The binder covers a helical surface of its target, a hemerythrin-like domain-containing protein from Geobacteraceae. Phenylalanine, isoleucine and alanine give this surface a hydrophobic patch, set among polar side chains, arginines and several acidic residues.

Target sequence: MAQIEWNPELSVGIEPIDEQHLKLIELLQGLEDAVRDGKDAALIEDTITNLFNYARVHFTAEEELLKKHKYPEEKLHQMEHNKFITKAFEFRESFDARKPGLNIEVVNFLSSWILSHIQITDQRYTRYLKKHGQV

Starting design, an 80-residue minibinder: MSKEEQIEEMFKKVLKNPNLIFKLARIIRRLVREEGMTIEEVREVLKELAPDDPKGQFLFYELDIYLNLFARKLEEERRQ

The binder's helix 2 brings I21, F22 and A25 against target F89, and the loop before it meets target N53 and R56. Helix 4 contributes a row of side chains that includes F58, Y61, E62, I65, Y66, L69 and K73.

All structures and changes in binding described here are predictions, not measurements. Each design is made from and compared with the template, the best design so far, which is initially the starting design. Substitutions always refer to the binder.

## Design 1: N19H

N19, in the binder's loop, rests against target N53 and hydrogen-bonds to it. With histidine here, predicted affinity falls sharply. The binder can no longer be placed reliably on the target, perhaps because the ring is too bulky for this spot.

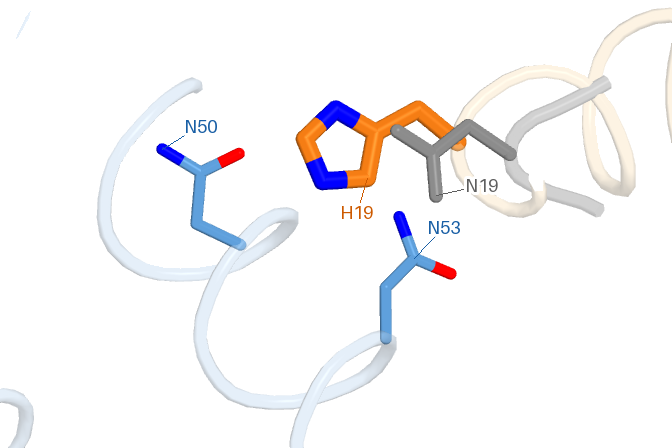
N19H beside target N50 and N53, with the old side chain in gray, the new one in orange and target residues in blue. Dashes in these pictures mark polar contacts in a single prediction; the description keeps to bonds found in a majority of the models.

## Design 2: Y66W

Y66 on helix 4 lies against target F89. Tryptophan reduces predicted binding. W66 keeps that contact and adds a hydrogen bond to target E93, which also gains a salt bridge from binder R29. These added contacts do not explain the loss, though the larger ring may fit less comfortably.

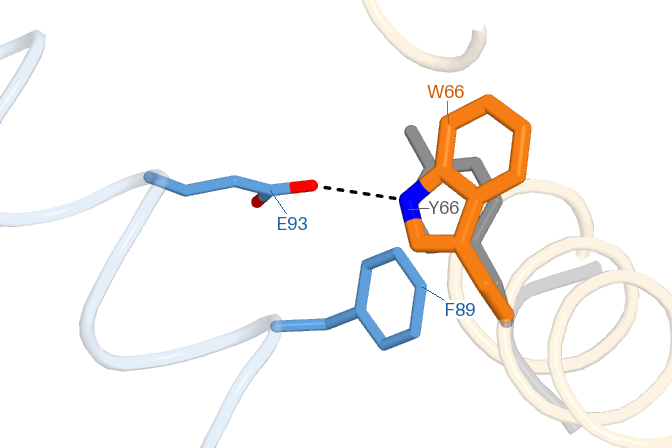
Y66W with target F89 and E93.

## Design 3: Y61F

Y61 on helix 4 contacts target Q78 and N82 and hydrogen-bonds to the latter. Predicted binding is greatly reduced with phenylalanine, and no dependable bound arrangement emerges. Only the hydroxyl is removed, which suggests that a polar tip matters beside these target amides.

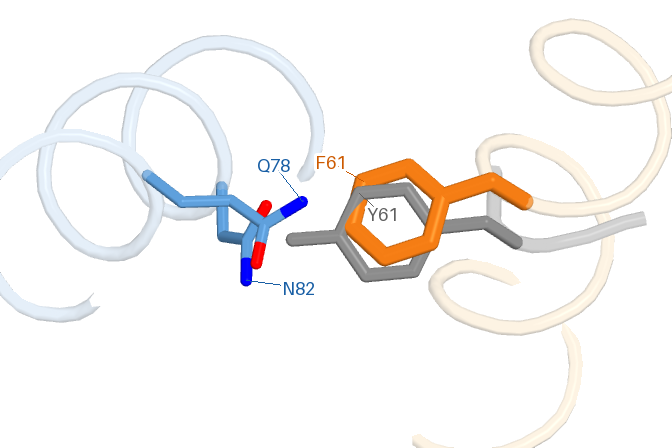
Y61F with target Q78 and N82.

## Design 4: R29K + Y66R

R29 on helix 2 only grazes target E93 and D96, while Y66 leans on target F89. Predicted affinity drops steeply for the pair, and the binder's placement becomes uncertain. Trading a ring for a charge beside the hydrophobic patch is a plausible cause, but the effects of the two substitutions cannot be separated.

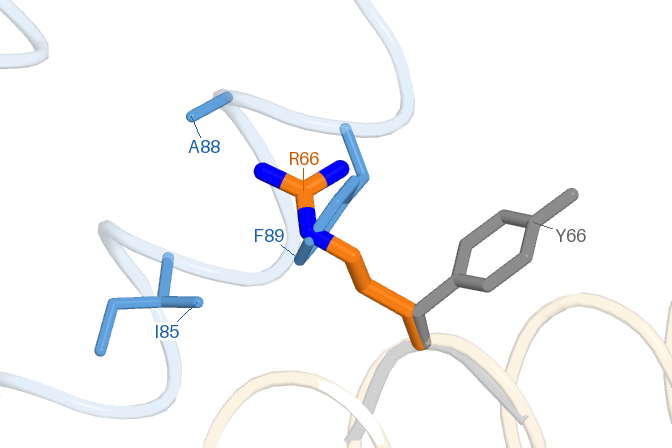
Y66R, laid onto the template's pose, with target I85, A88 and F89.

## Design 5: R26A + Y61W

R26 on helix 2 forms a salt bridge with target D96 but also sits near the positive charge of target R92. Y61 meets target Q78 and N82. Together the substitutions reduce predicted binding.

A26 makes no lasting contact, and W61 touches the same amides without the hydrogen bond. Binder F22 and K73 gain packing against target T49 and E93, respectively. Either lost polar interaction could account for the decline.

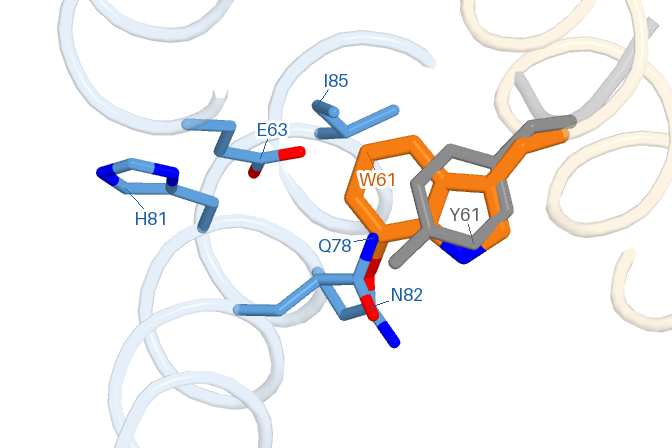
Y61W among target E63, Q78, H81, N82 and I85.

## Design 6: N19D

The loop asparagine that touches and hydrogen-bonds to target N53 becomes aspartate. Predicted binding improves, and this design becomes the template.

D19 stays against target N53 without the hydrogen bond, and binder F22 now also reaches target T49 and F52. A side chain of nearly the same shape may let helix 2 settle more closely in this background. The contacts show no direct role for the new charge.

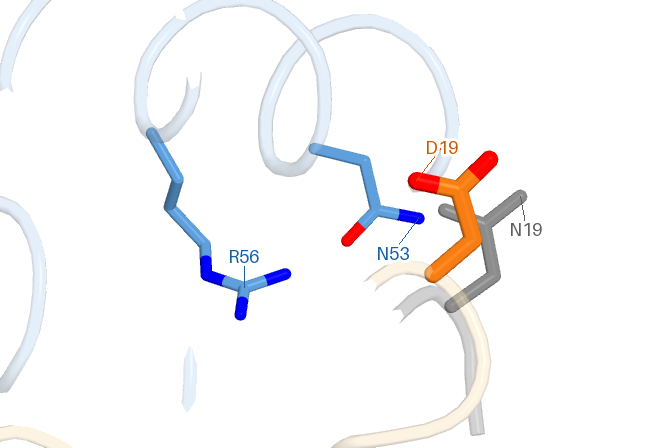
N19D with target N53 and R56.

## Design 7: D19T

Threonine replaces D19, which rests on target N53. Predicted affinity falls. T19 keeps that contact, but binder F22 loses target F52. Branching close to the backbone may shift the loop and the adjoining helix.

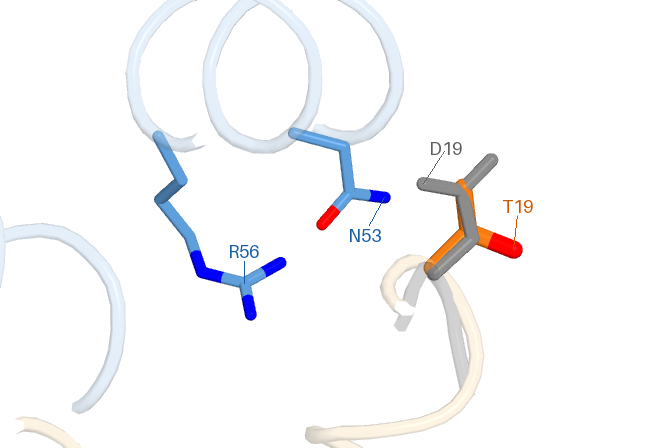
D19T with target N53 and R56.

## Design 8: I65S

I65 on helix 4 nestles among target N82, I85 and T86. Serine brings a large reduction in predicted binding. S65 hydrogen-bonds to target N82, and binder E62 picks up contact with target I85, but neither appears to replace the nonpolar bulk of isoleucine.

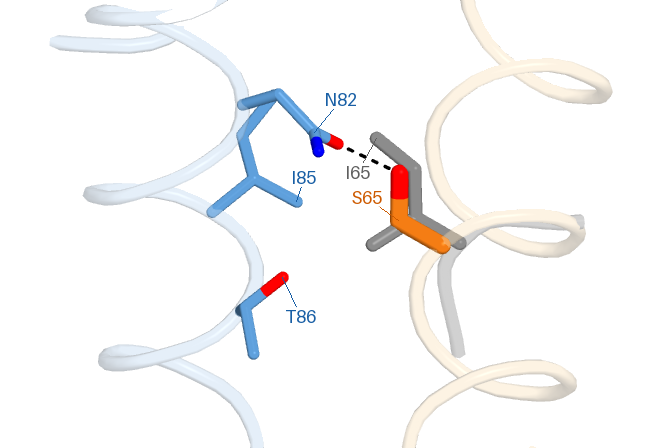
I65S with target N82, I85 and T86.

## Design 9: Y66T

The Y66 ring, a partner of target F89, gives way to threonine. Predicted affinity falls a long way, leaving no trustworthy model of the complex. Threonine is probably too short to cover the phenylalanine. Taken with the tryptophan result, this points to a preference for a ring of tyrosine's size.

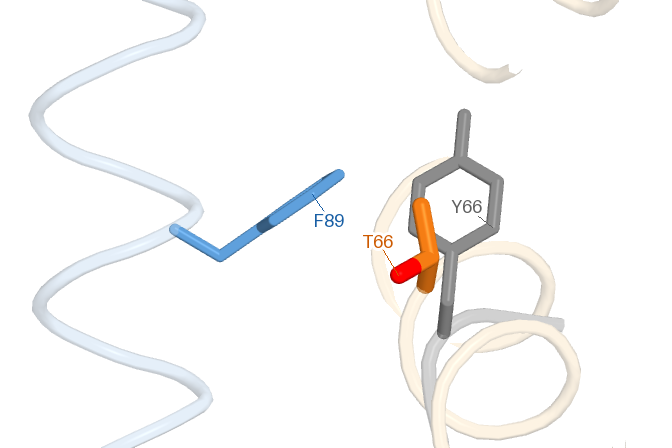
Y66T with target F89.

## Design 10: K23E + L69Y

K23 on helix 2 has no consistent contact with the target, while L69 on helix 4 touches target T86 and E90. Predicted affinity rises, and both substitutions join N19D in the template.

Y69 keeps the leucine's contacts and adds a hydrogen bond to target E93, while E23 stays out of the interface. The ring may cover this polar stretch better, although an indirect effect of the charge reversal at position 23 cannot be excluded.

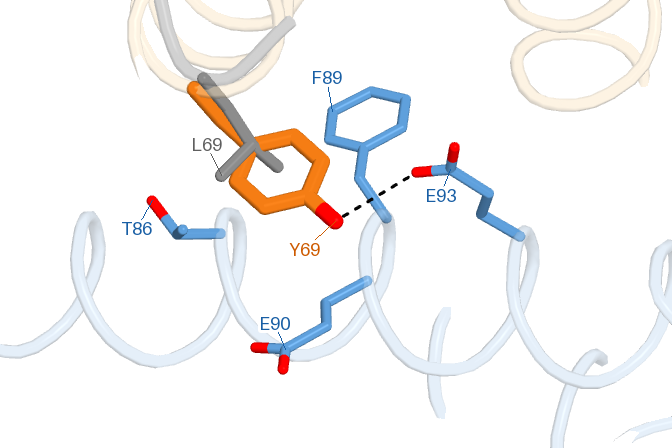
L69Y with target T86, F89, E90 and E93.

## Design 11: F58H + K73N

Both positions are on helix 4. In the current template F58 lies against target T60, and K73 rests on target E93 and forms a salt bridge with it. Predicted binding is strongly reduced, and the bound position is too uncertain to read contacts from. Weakening both ends of this row of contacts may be responsible, but neither substitution is tested alone.

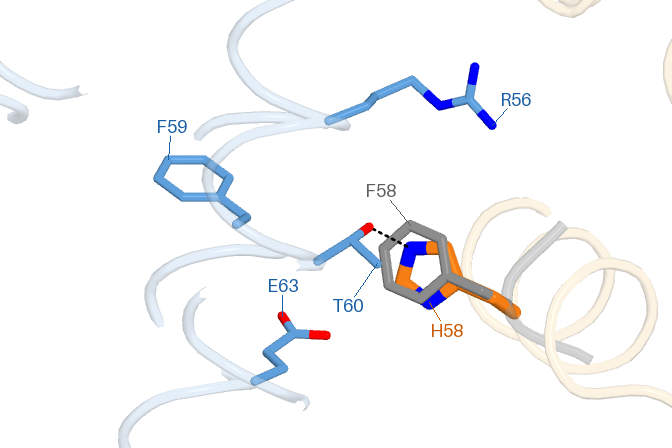
F58H with target R56, F59, T60 and E63.

## Design 12: F58R

Arginine replaces the phenylalanine that touches target T60. Predicted binding is greatly improved, and F58R is carried into the template.

R58 keeps the contact with target T60, hydrogen-bonds to it and forms a salt bridge with target E63. Binder D19 also gains a backbone hydrogen bond with target N53. A long, positive side chain likely suits the nearby hydroxyl and carboxylate in a way that a nonpolar ring cannot.

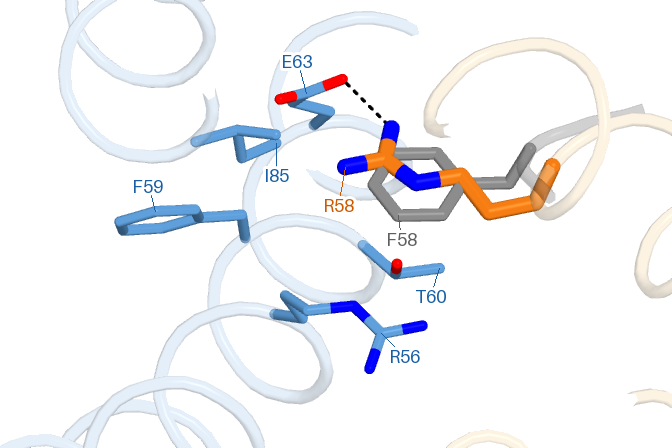
F58R with target R56, F59, T60, E63 and I85.

## Design 13: I21Q

I21 on helix 2 sits against target R56 and F89. With glutamine, predicted affinity falls. Q21 hardly reaches either residue, and the backbone hydrogen bond between binder D19 and target N53 disappears. A flexible amide seems a poor replacement for a compact hydrophobic group here.

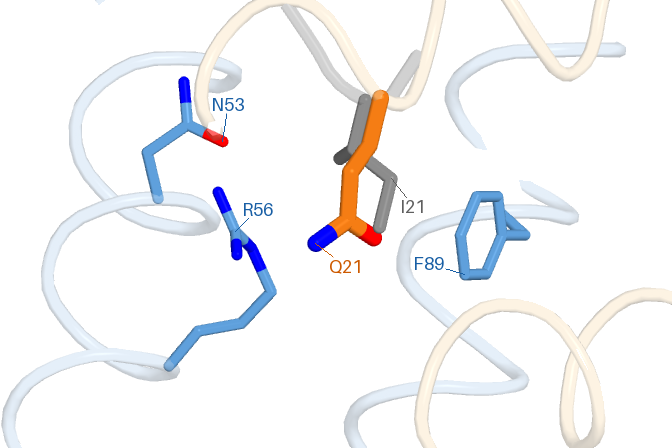
I21Q with target N53, R56 and F89.

## Design 14: Y69H

Y69 covers target T86 and E90 and hydrogen-bonds to target E93. Histidine leaves predicted binding essentially unchanged, so the template keeps tyrosine. H69 preserves the packing without the hydrogen bond, which suggests that this bond contributes little.

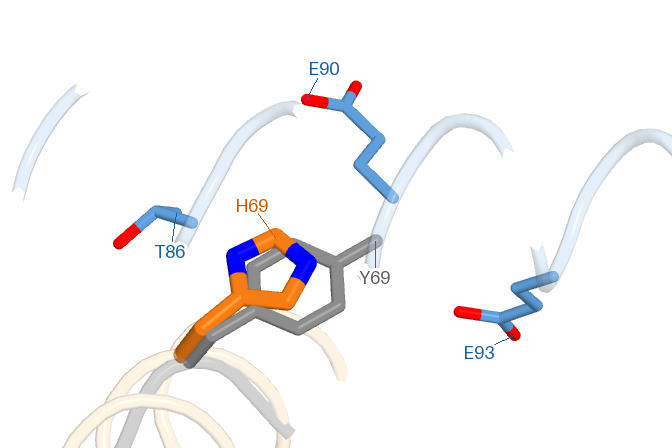
Y69H with target T86, E90 and E93.

## Design 15: F22Y + R30Y

On helix 2, F22 is surrounded by target T49, F52, A88, F89 and R92, whereas R30 has no regular partner on the target. Predicted affinity holds about level, and neither substitution is kept.

Y22 has the same neighbours, Y30 remains off the interface, and binder D19 loses its backbone hydrogen bond with target N53. The site around position 22 appears to tolerate a hydroxyl on the ring, at least in this pairing.

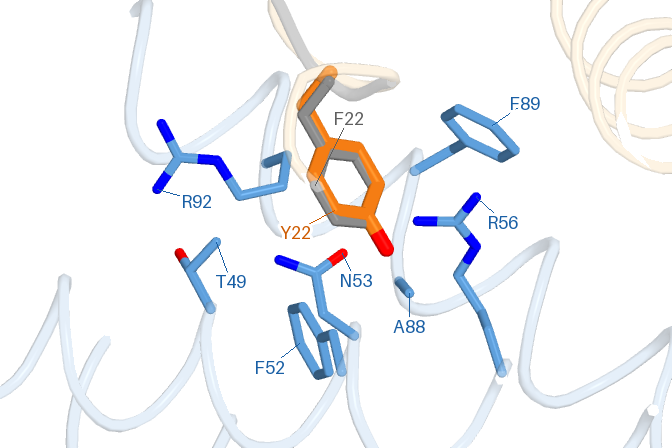
F22Y among target T49, F52, N53, R56, A88, F89 and R92.

## Design 16: R29A

In this template R29 lies along target E93 and forms a salt bridge with target D96. Predicted binding is about the same with alanine, and the template stands. A29 only brushes target E93. The lost salt bridge is probably dispensable, perhaps because binder R26 also pairs with target D96.

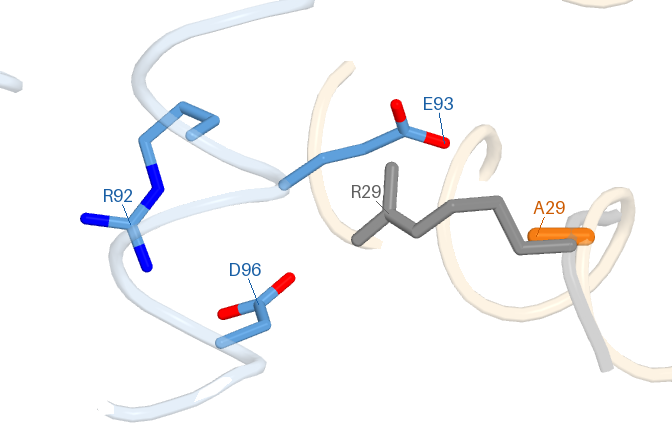
R29A with target R92, E93 and D96.

## Design 17: D19N

D19, which touches target N53 and shares a backbone hydrogen bond with it, reverts to asparagine. There is no appreciable change in predicted affinity, and the template keeps aspartate.

N19 makes the same contacts, and binder R26 no longer sits close to target R92. The earlier advantage of aspartate seems to depend on the rest of the interface, since either residue serves in this background.

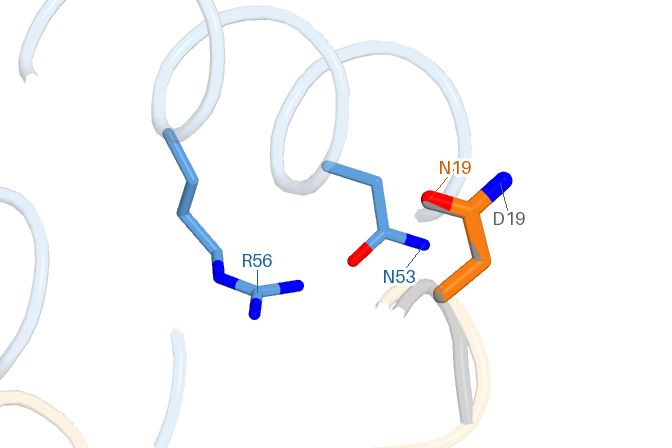
D19N with target N53 and R56.

## The best design

Design 12 is the overall best. It carries N19D + K23E + F58R + L69Y, and its predicted binding is greatly improved over the start, with a confidently modelled interface.

Final sequence: MSKEEQIEEMFKKVLKNPDLIFELARIIRRLVREEGMTIEEVREVLKELAPDDPKGQRLFYELDIYLNYFARKLEEERRQ

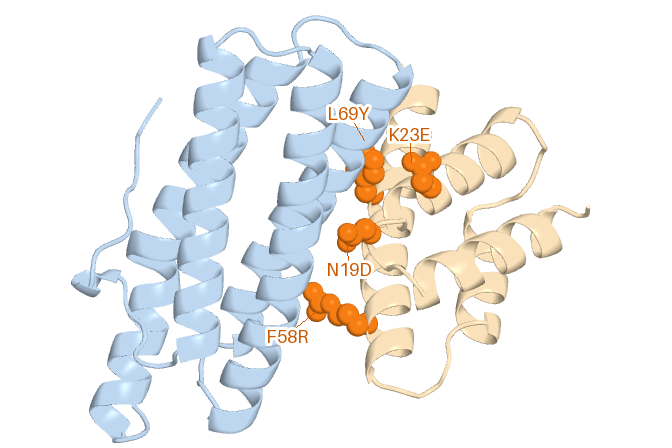
The whole final complex, with the target in pale blue, the binder in pale orange and the side chains that differ from the start as orange spheres.

## What this target wants from a binder

The predictions favor a closely fitted hydrophobic centre. Binder I21, F22, A25 and Y66 gather around target F89, while I65 covers target I85 and its neighbours. Isoleucine does better than the polar replacements tried at positions 21 and 65. Position 66 prefers tyrosine to a larger ring or a small side chain, and position 22 appears to accept phenylalanine or tyrosine.

Around that centre, they favor side chains matched to the target's polar groups. Arginine at binder position 58, facing target T60 and E63, gives the largest predicted gain. Position 61 does best with tyrosine, whose hydroxyl can engage target Q78 and N82. Position 19 suits aspartate or asparagine, and position 69 takes tyrosine or histidine about equally well.

The salt bridge from binder R29 appears optional. Those from binder R26, E62 and K73 to target D96, R56 and E93, respectively, persist in the best design, though no variant isolates their value.

The predictions argue against histidine or threonine at position 19, removing the hydroxyl at 61, and giving up nonpolar contact at 21, 65 or 66. An extra hydrogen bond is not enough reason to change a well-fitted side chain: S65 and W66 each add one, and predicted affinity falls with both.